Engineer: Which surface of the target does this antibody Fv cover?

Analyst: The target is a heavy metal transport/detoxification protein from Clostridia. The Fv covers a cysteine-bearing loop, the helix after it, and a neighbouring stretch of strand and short helix. All structures and binding effects here are computed predictions, not measurements.

Engineer: These are the sequences, numbered sequentially along each chain.

Target: MKKRLTVEGMTCGKCVTNVKIALQGVHGVDNVDVHLKSQIVVVDGTDSVNDKEMKCAIEDAGYIVEKIEQA

Starting design: VH: EVQLVESGGGLVQPGGSLRLSCAASGFDISDDWMHWVRQAPGKGLEWVAYIRHSRGYISYADSVKGRFTISADTSKNTAYLQMNSLRAEDTAVYYCARDLDPDYTPNILYYWGQGTLVTVSS VL: DIQMTQSPSSLSASVGDRVTITCRASQSIDSWLAWYQQKPGKAPKLLIYSASSLQSGVPSRFSGSGSGTDFTLTISSLQPEDFATYYCQQNWDDTLTFGQGTKVEIK

The predicted pose of the binder on its target:
């Protein structure tokens, strides 16, 4: 599976690290690629990856998920 | 080609105000982080502030919080630094700068102007 | 704020020497560190980003290493045009900070 998340509030290296850590804790996530200019996070993983779990992980880290799309 | 041109520097008394401008060309300032960095005569570099206008992201160094305001006018493709309550220690050359590649390397300053001198002296 | 401490504050070396400059962060910044070169009367020039990535157009004699709190800029064979002041800068948090600078003089 490959998903594209629109995430608001990312501004610095700490943001990149925190988002990666939050998503790496979600079951089935393999790779996380953060694009700060576009505010997009690209997630690769197994078919078991759950959109609500990704959203909760990012929001618990202090950011806002605006949408999740197939990449 | 990316170009940044600062203006608005000059001599000002302590407690006074001054507004610096950074006219940009070759890119849209609303899509990137724009920075101000200063350098007192004979001293090192000190970051002052950034703005990402399209997202409303703004940050200031503690030394200027409450006194300086960074802003942008996208119709003129220009960033500003409004400096109030100026002090002698604000004397510096002020550079504006733009990120190298904010998607992967946020807050890495690749594009620089030539600077504008602000002197705060009675 | 994250304090960035450079050493030495200045050094003098001969053409061809290996020069090493260090930068220490007051807390871990992972690899979120850049190095700049500045010549008198000029704006700074980016050399290294992400601790070890060489910027396009920068000579391969420049290299960066380190992670966490301790970082090093190395010039493998000093050239006359490398007379300059060098600064490190962290981009870990939203309050960017520079080191105090290291002045390199060529004999």

What does heavy-chain Y57→S with light-chain W92→G/D94→F do?

Analyst: It is predicted to be severely damaging. In the template, our best design so far, heavy-chain Y57 in CDR-H2 hydrogen-bonds to target E8, G9 and Q39. In CDR-L3, W92 rests against target G13, K14 and T17, and D94 bonds to target T11. The variant has no reliable pose, so its contacts are unknown.

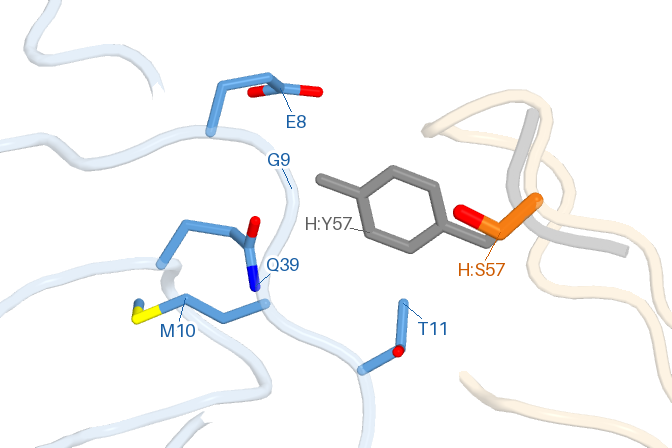
Heavy-chain Y57→S is overlaid on the earlier pose near target E8, G9 and Q39, with the old side chain gray, the new orange and the target blue. In every panel, a dashed line is a polar contact in that particular model; the text follows the consensus of the predictions, so the two can differ.

Engineer: And heavy-chain W33→I/R52→N/Y57→F?

Analyst: That is predicted to be damaging. Heavy-chain W33 covers target T11 and L36, and R52 holds the target K37 backbone, but neither smaller replacement keeps a stable contact. Phenylalanine still meets target T11 but lacks tyrosine's hydrogen-bonding hydroxyl.

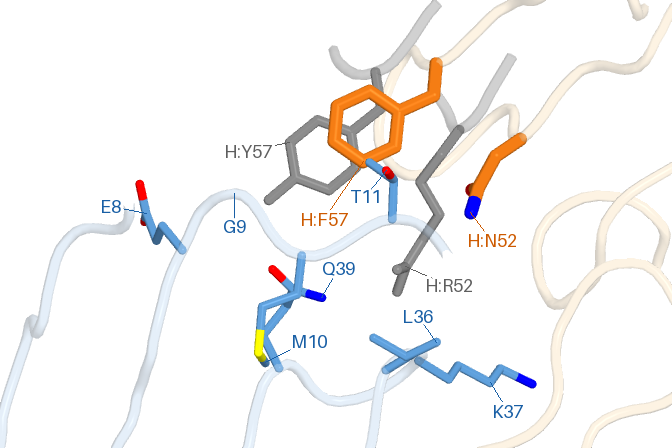
Heavy-chain R52→N/Y57→F is shown near target T11, K37 and Q39.

Engineer: What about heavy-chain Y57→R alone?

Analyst: It is predicted to be tolerated, with essentially no change, so the template stays. Arginine lies against target T11 without the bonds to E8, G9 and Q39, while light-chain W32 gains one to target T17. The tyrosine's bonds therefore appear dispensable here.

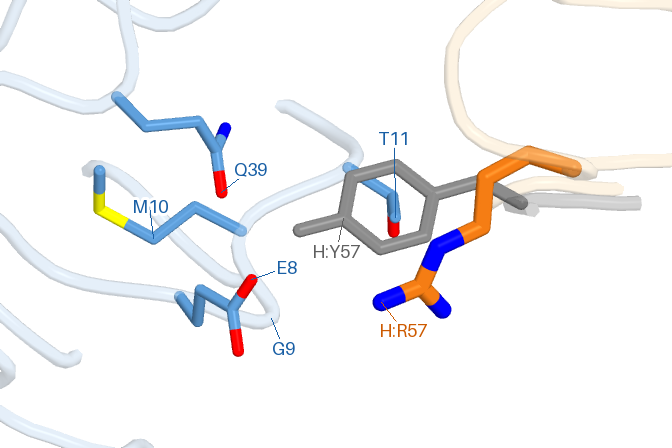
Heavy-chain Y57→R is shown near target E8, T11 and Q39.

Engineer: How does heavy-chain D103→E fare?

Analyst: This replacement is predicted to be strongly advantageous, and the variant becomes the template. Both acids sit in CDR-H3 against target H35 and K37, bonding to the backbone of K37 and S38. Glutamate gives up one bond to the target L36 backbone and adds one to the S38 side chain, while heavy-chain P102 gains a backbone bond with target K37. The extra methylene may let the loop settle more comfortably.

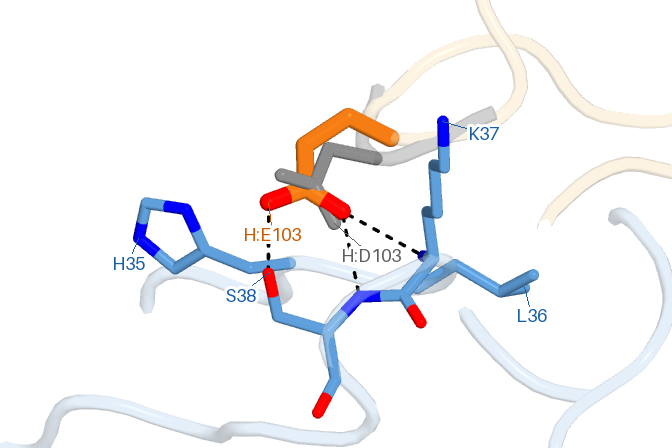
Heavy-chain D103→E is shown with target H35, L36, K37 and S38.

Engineer: What of heavy-chain D31→Y/R52→A/P102→F?

Analyst: The set is predicted to be severely damaging. Alanine loses arginine's hold on target K37, phenylalanine only grazes that lysine, and tyrosine makes no lasting contact. Heavy-chain D99 replaces D32 as the lysine's salt-bridge partner, apparently without making up the losses.

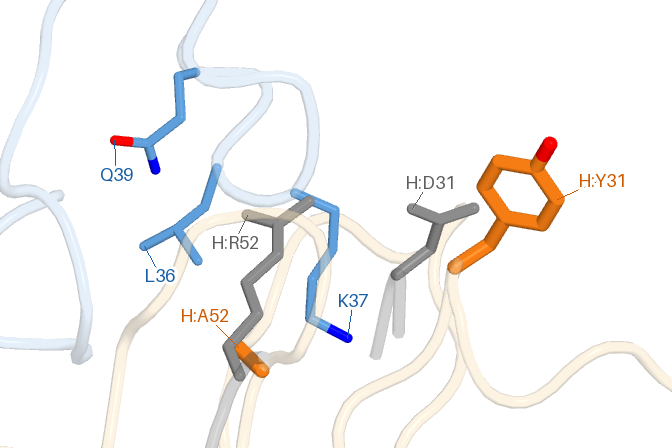
Heavy-chain D31→Y/R52→A is shown near target L36, K37 and Q39.

Engineer: And heavy-chain Y50→R/R52→S/Y57→R?

Analyst: These CDR-H2 replacements are predicted to be highly damaging. Heavy-chain R50 gains a bond to the target T11 backbone, but S52 lets go of target K37, and R57 only brushes the loop that tyrosine covered.

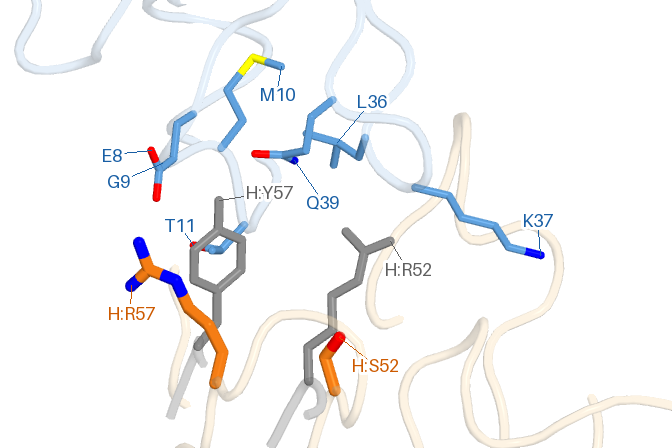
Heavy-chain R52→S/Y57→R is shown near target G9, T11 and K37.

Engineer: What happens with heavy-chain D31→T/R55→H/E103→D?

Analyst: The prediction is that they are damaging. Histidine, mostly neutral, stays against target Q39 but loses arginine's salt bridge to target E8. The shorter aspartate drops the bond to the target S38 side chain, and threonine loses a marginal contact with target K37.

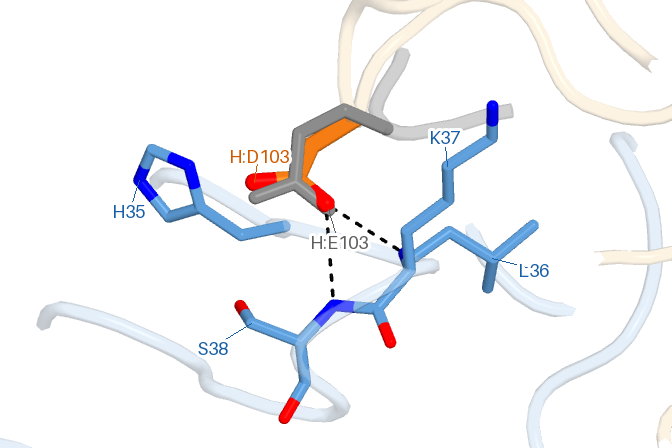
Heavy-chain E103→D is shown with target H35, K37 and S38.

Engineer: How about heavy-chain R52→N/Y57→F/P102→D?

Analyst: This variant is predicted to be damaging. Heavy-chain positions 52 and 102 stop packing against target K37, although D102 makes a backbone bond to it. Phenylalanine loses the bonds to target G9 and Q39, and the unchanged heavy-chain E103 loses its bonds to target K37 and S38.

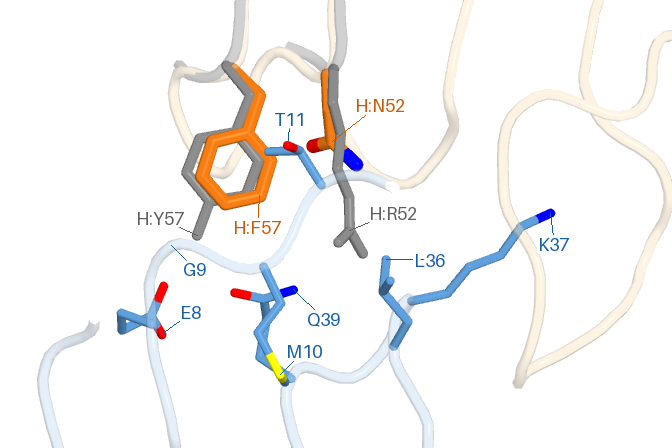
Heavy-chain R52→N/Y57→F is shown near target G9, K37 and Q39.

Engineer: And heavy-chain R52→D/Y57→F/E103→D?

Analyst: Together they are predicted to be severely damaging. Target K37 loses its links to heavy-chain positions 32, 52 and 102. Heavy-chain D103 makes no bond to target S38, and F57 keeps only target T11. No single loss can be assigned the blame.

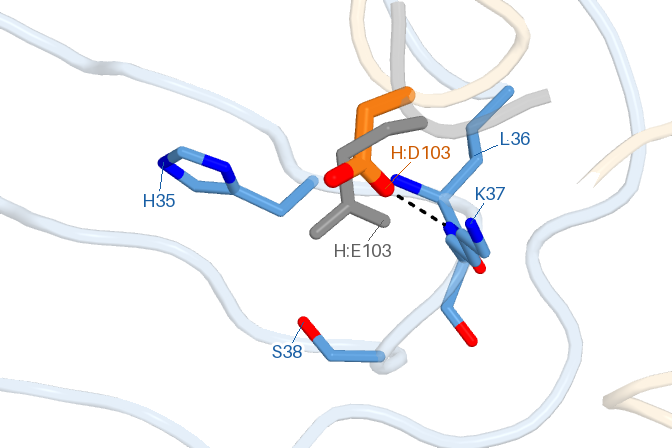
Heavy-chain E103→D is shown with target L36, K37 and S38.

Engineer: What about heavy-chain R52→F with light-chain N91→S/D93→E?

Analyst: That combination is predicted to be damaging. Phenylalanine lies against target K37 but cannot hydrogen-bond to its backbone. Light-chain S91 preserves the backbone bond with target G13, whereas E93 loses the salt bridge to target K14 despite keeping the charge.

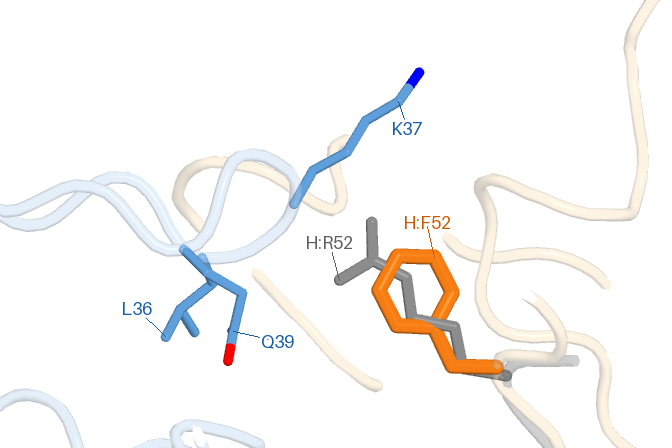
Heavy-chain R52→F is shown near target L36, K37 and Q39.

Engineer: How does heavy-chain Y57→R/E103→D/N107→G do?

Analyst: It is predicted to be highly damaging. Glycine removes the CDR-H3 side chain that bonds to the target T11 backbone, and arginine hardly reaches T11. Aspartate keeps glutamate's contacts here, even with target S38, so its own contacts do not explain the result.

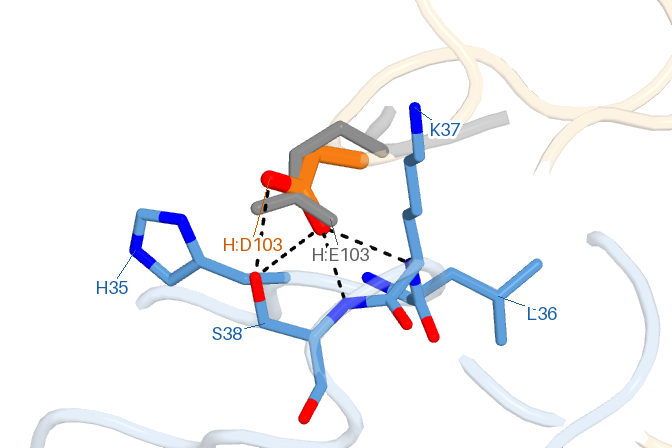
Heavy-chain E103→D is shown with target H35, L36, K37 and S38.

Engineer: And heavy-chain Y57→S/Y104→D with light-chain W32→L?

Analyst: The effect is predicted to be severely damaging. Heavy-chain S57 only skims target T11, and D104 loses tyrosine's packing and hydrogen bond with target H35. In CDR-L1, leucine keeps target G13 but not V16 or T17. Removing three aromatic rings probably leaves too little surface in contact.

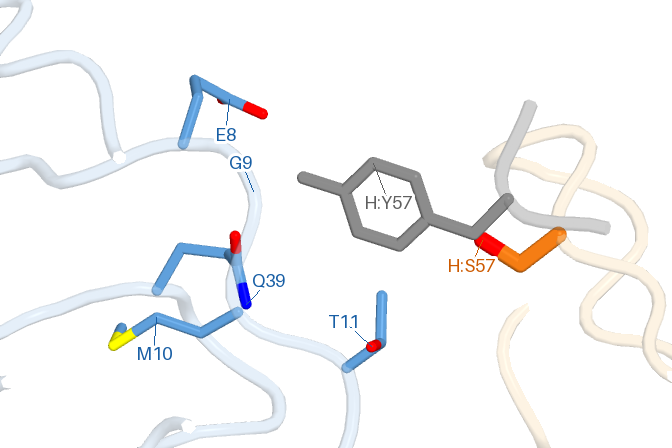
Heavy-chain Y57→S is shown near target G9, T11 and Q39.

Engineer: What of heavy-chain R55→K/Y57→T with light-chain D94→L?

Analyst: They are predicted to be damaging. Lysine, though positive, does not keep arginine's salt bridge to target E8, and threonine falls out of contact. Leucine sits against target T11 and C12 but cannot make aspartate's hydrogen bond.

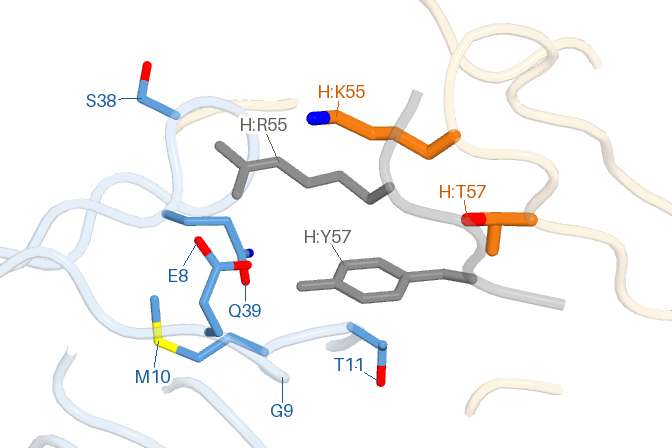
Heavy-chain R55→K/Y57→T is shown near target E8, T11 and Q39.

Engineer: What does heavy-chain D32→T do?

Analyst: On its own it is predicted to be damaging. This CDR-H1 aspartate forms a salt bridge with target K37, whereas neutral threonine makes no stable contact. Heavy-chain R52 also stops packing against that lysine. This suggests that the charge pairing matters.

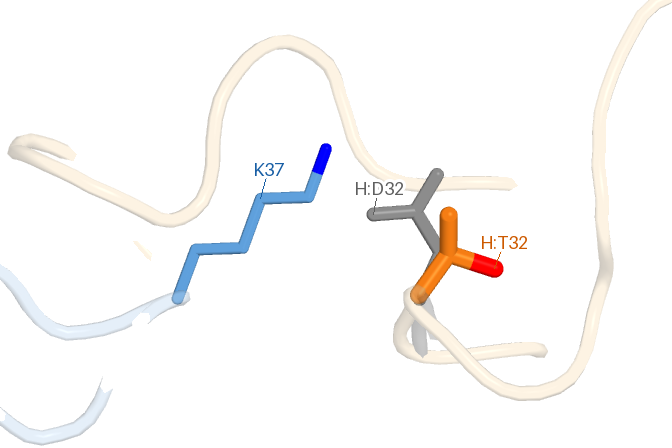
Heavy-chain D32→T is shown with target K37.

Engineer: And heavy-chain D32→Y/Y57→H with light-chain D94→T?

Analyst: This set is predicted to be damaging. Tyrosine touches and hydrogen-bonds to target K37 but offers no opposite charge. Histidine bonds to target E8 instead of G9 and Q39, and threonine keeps target C12 while losing the bond to T11.

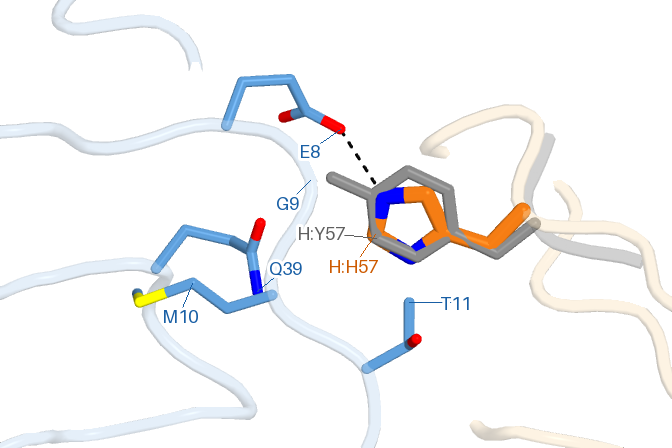
Heavy-chain Y57→H is shown near target E8, T11 and Q39.

Engineer: How about heavy-chain Y50→T/R55→G/Y57→R?

Analyst: Those are predicted to be severely damaging. Glycine removes the salt bridge to target E8, threonine loses a faint contact with target T11, and arginine only grazes that loop. Heavy-chain D32 and R52 also release target K37, so the disturbance seems to spread.

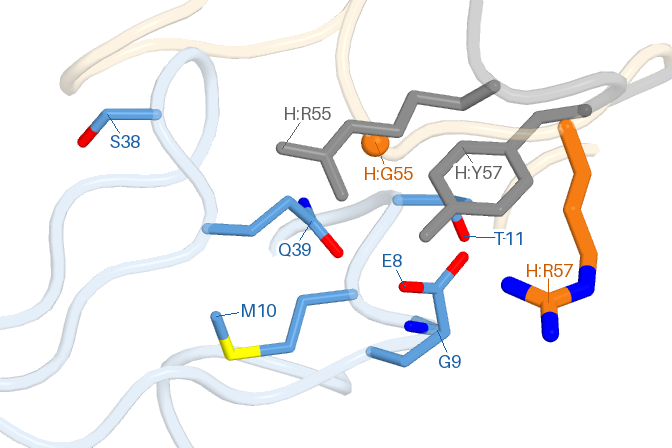
Heavy-chain R55→G/Y57→R is shown near target E8, G9 and Q39.

Engineer: What about heavy-chain P102→N with light-chain S53→T/W92→Y?

Analyst: This variant is predicted to be advantageous and becomes the template. Asparagine has less contact with target K37 than proline did, but heavy-chain D101 gains a salt bridge to that lysine, and Y104 reaches target V34. Light-chain Y92 gives up target T17 and makes backbone bonds with both G13 and K14, while light-chain T53 stays out of contact. A rearranged CDR-H3 may help, but no replacement is isolated.

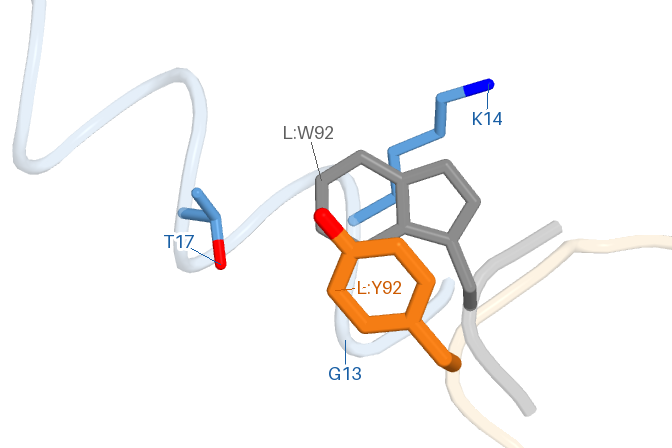
Light-chain W92→Y is shown with target G13, K14 and T17.

Engineer: And heavy-chain R52→N/P106→T with light-chain S31→T?

Analyst: They are predicted to be advantageous and are carried forward. Heavy-chain T106 keeps proline's contact with target L36 and adds a hydrogen bond to the target T11 backbone, which proline cannot donate. Asparagine loses the bond to target K37, but heavy-chain W33 now lies against that lysine, and D99 takes over the salt bridge from D101. Light-chain T31 makes no stable contact. The new bond plausibly helps, though the credit belongs to the set.

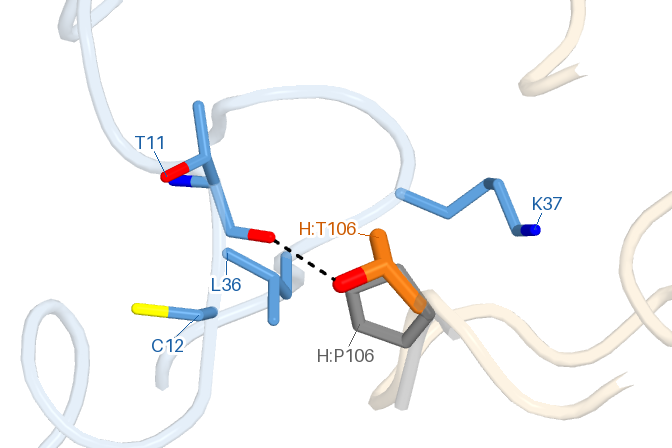
Heavy-chain P106→T is shown with target T11, C12 and L36.

Engineer: Which design is best overall?

Analyst: That one, which is predicted to bind far better than the start. It carries heavy-chain R52→N/P102→N/D103→E/P106→T and light-chain S31→T/S53→T/W92→Y.

Final design: VH: EVQLVESGGGLVQPGGSLRLSCAASGFDISDDWMHWVRQAPGKGLEWVAYINHSRGYISYADSVKGRFTISADTSKNTAYLQMNSLRAEDTAVYYCARDLDNEYTTNILYYWGQGTLVTVSS VL: DIQMTQSPSSLSASVGDRVTITCRASQSIDTWLAWYQQKPGKAPKLLIYSASTLQSGVPSRFSGSGSGTDFTLTISSLQPEDFATYYCQQNYDDTLTFGQGTKVEIK

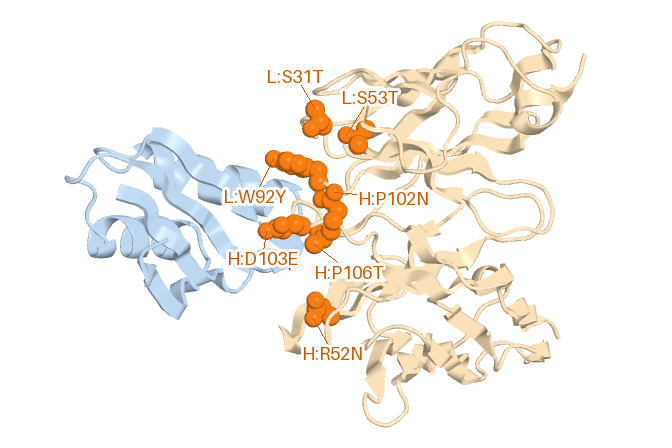
The final complex shows the target in pale blue, the binder in pale orange and the replaced side chains as orange spheres.

Engineer: So what does this target want from a binder?

Analyst: The predictions favor acidic partners for target K37, here heavy-chain D32 and D99, and glutamate over aspartate at heavy-chain 103, beside target H35 to S38. Single replacements support D32 and E103 most directly.

With less certainty, they favor small polar side chains at heavy-chain 106 and 107 for the target T11 backbone, and arginine at heavy-chain 55 near target S38 and Q39. Aromatic rings suit heavy-chain 104, against target H35, and light-chain 32 and 92, over the helix beginning at target G13. Aspartates at light-chain 93 and 94 serve target K14 and T11.

Heavy-chain 57 accepts arginine alone, and heavy-chain R52 can go in a suitable combination. The predictions argue against neutralizing heavy-chain D32, shrinking several interface aromatics together, or removing several CDR-H2 contacts at once.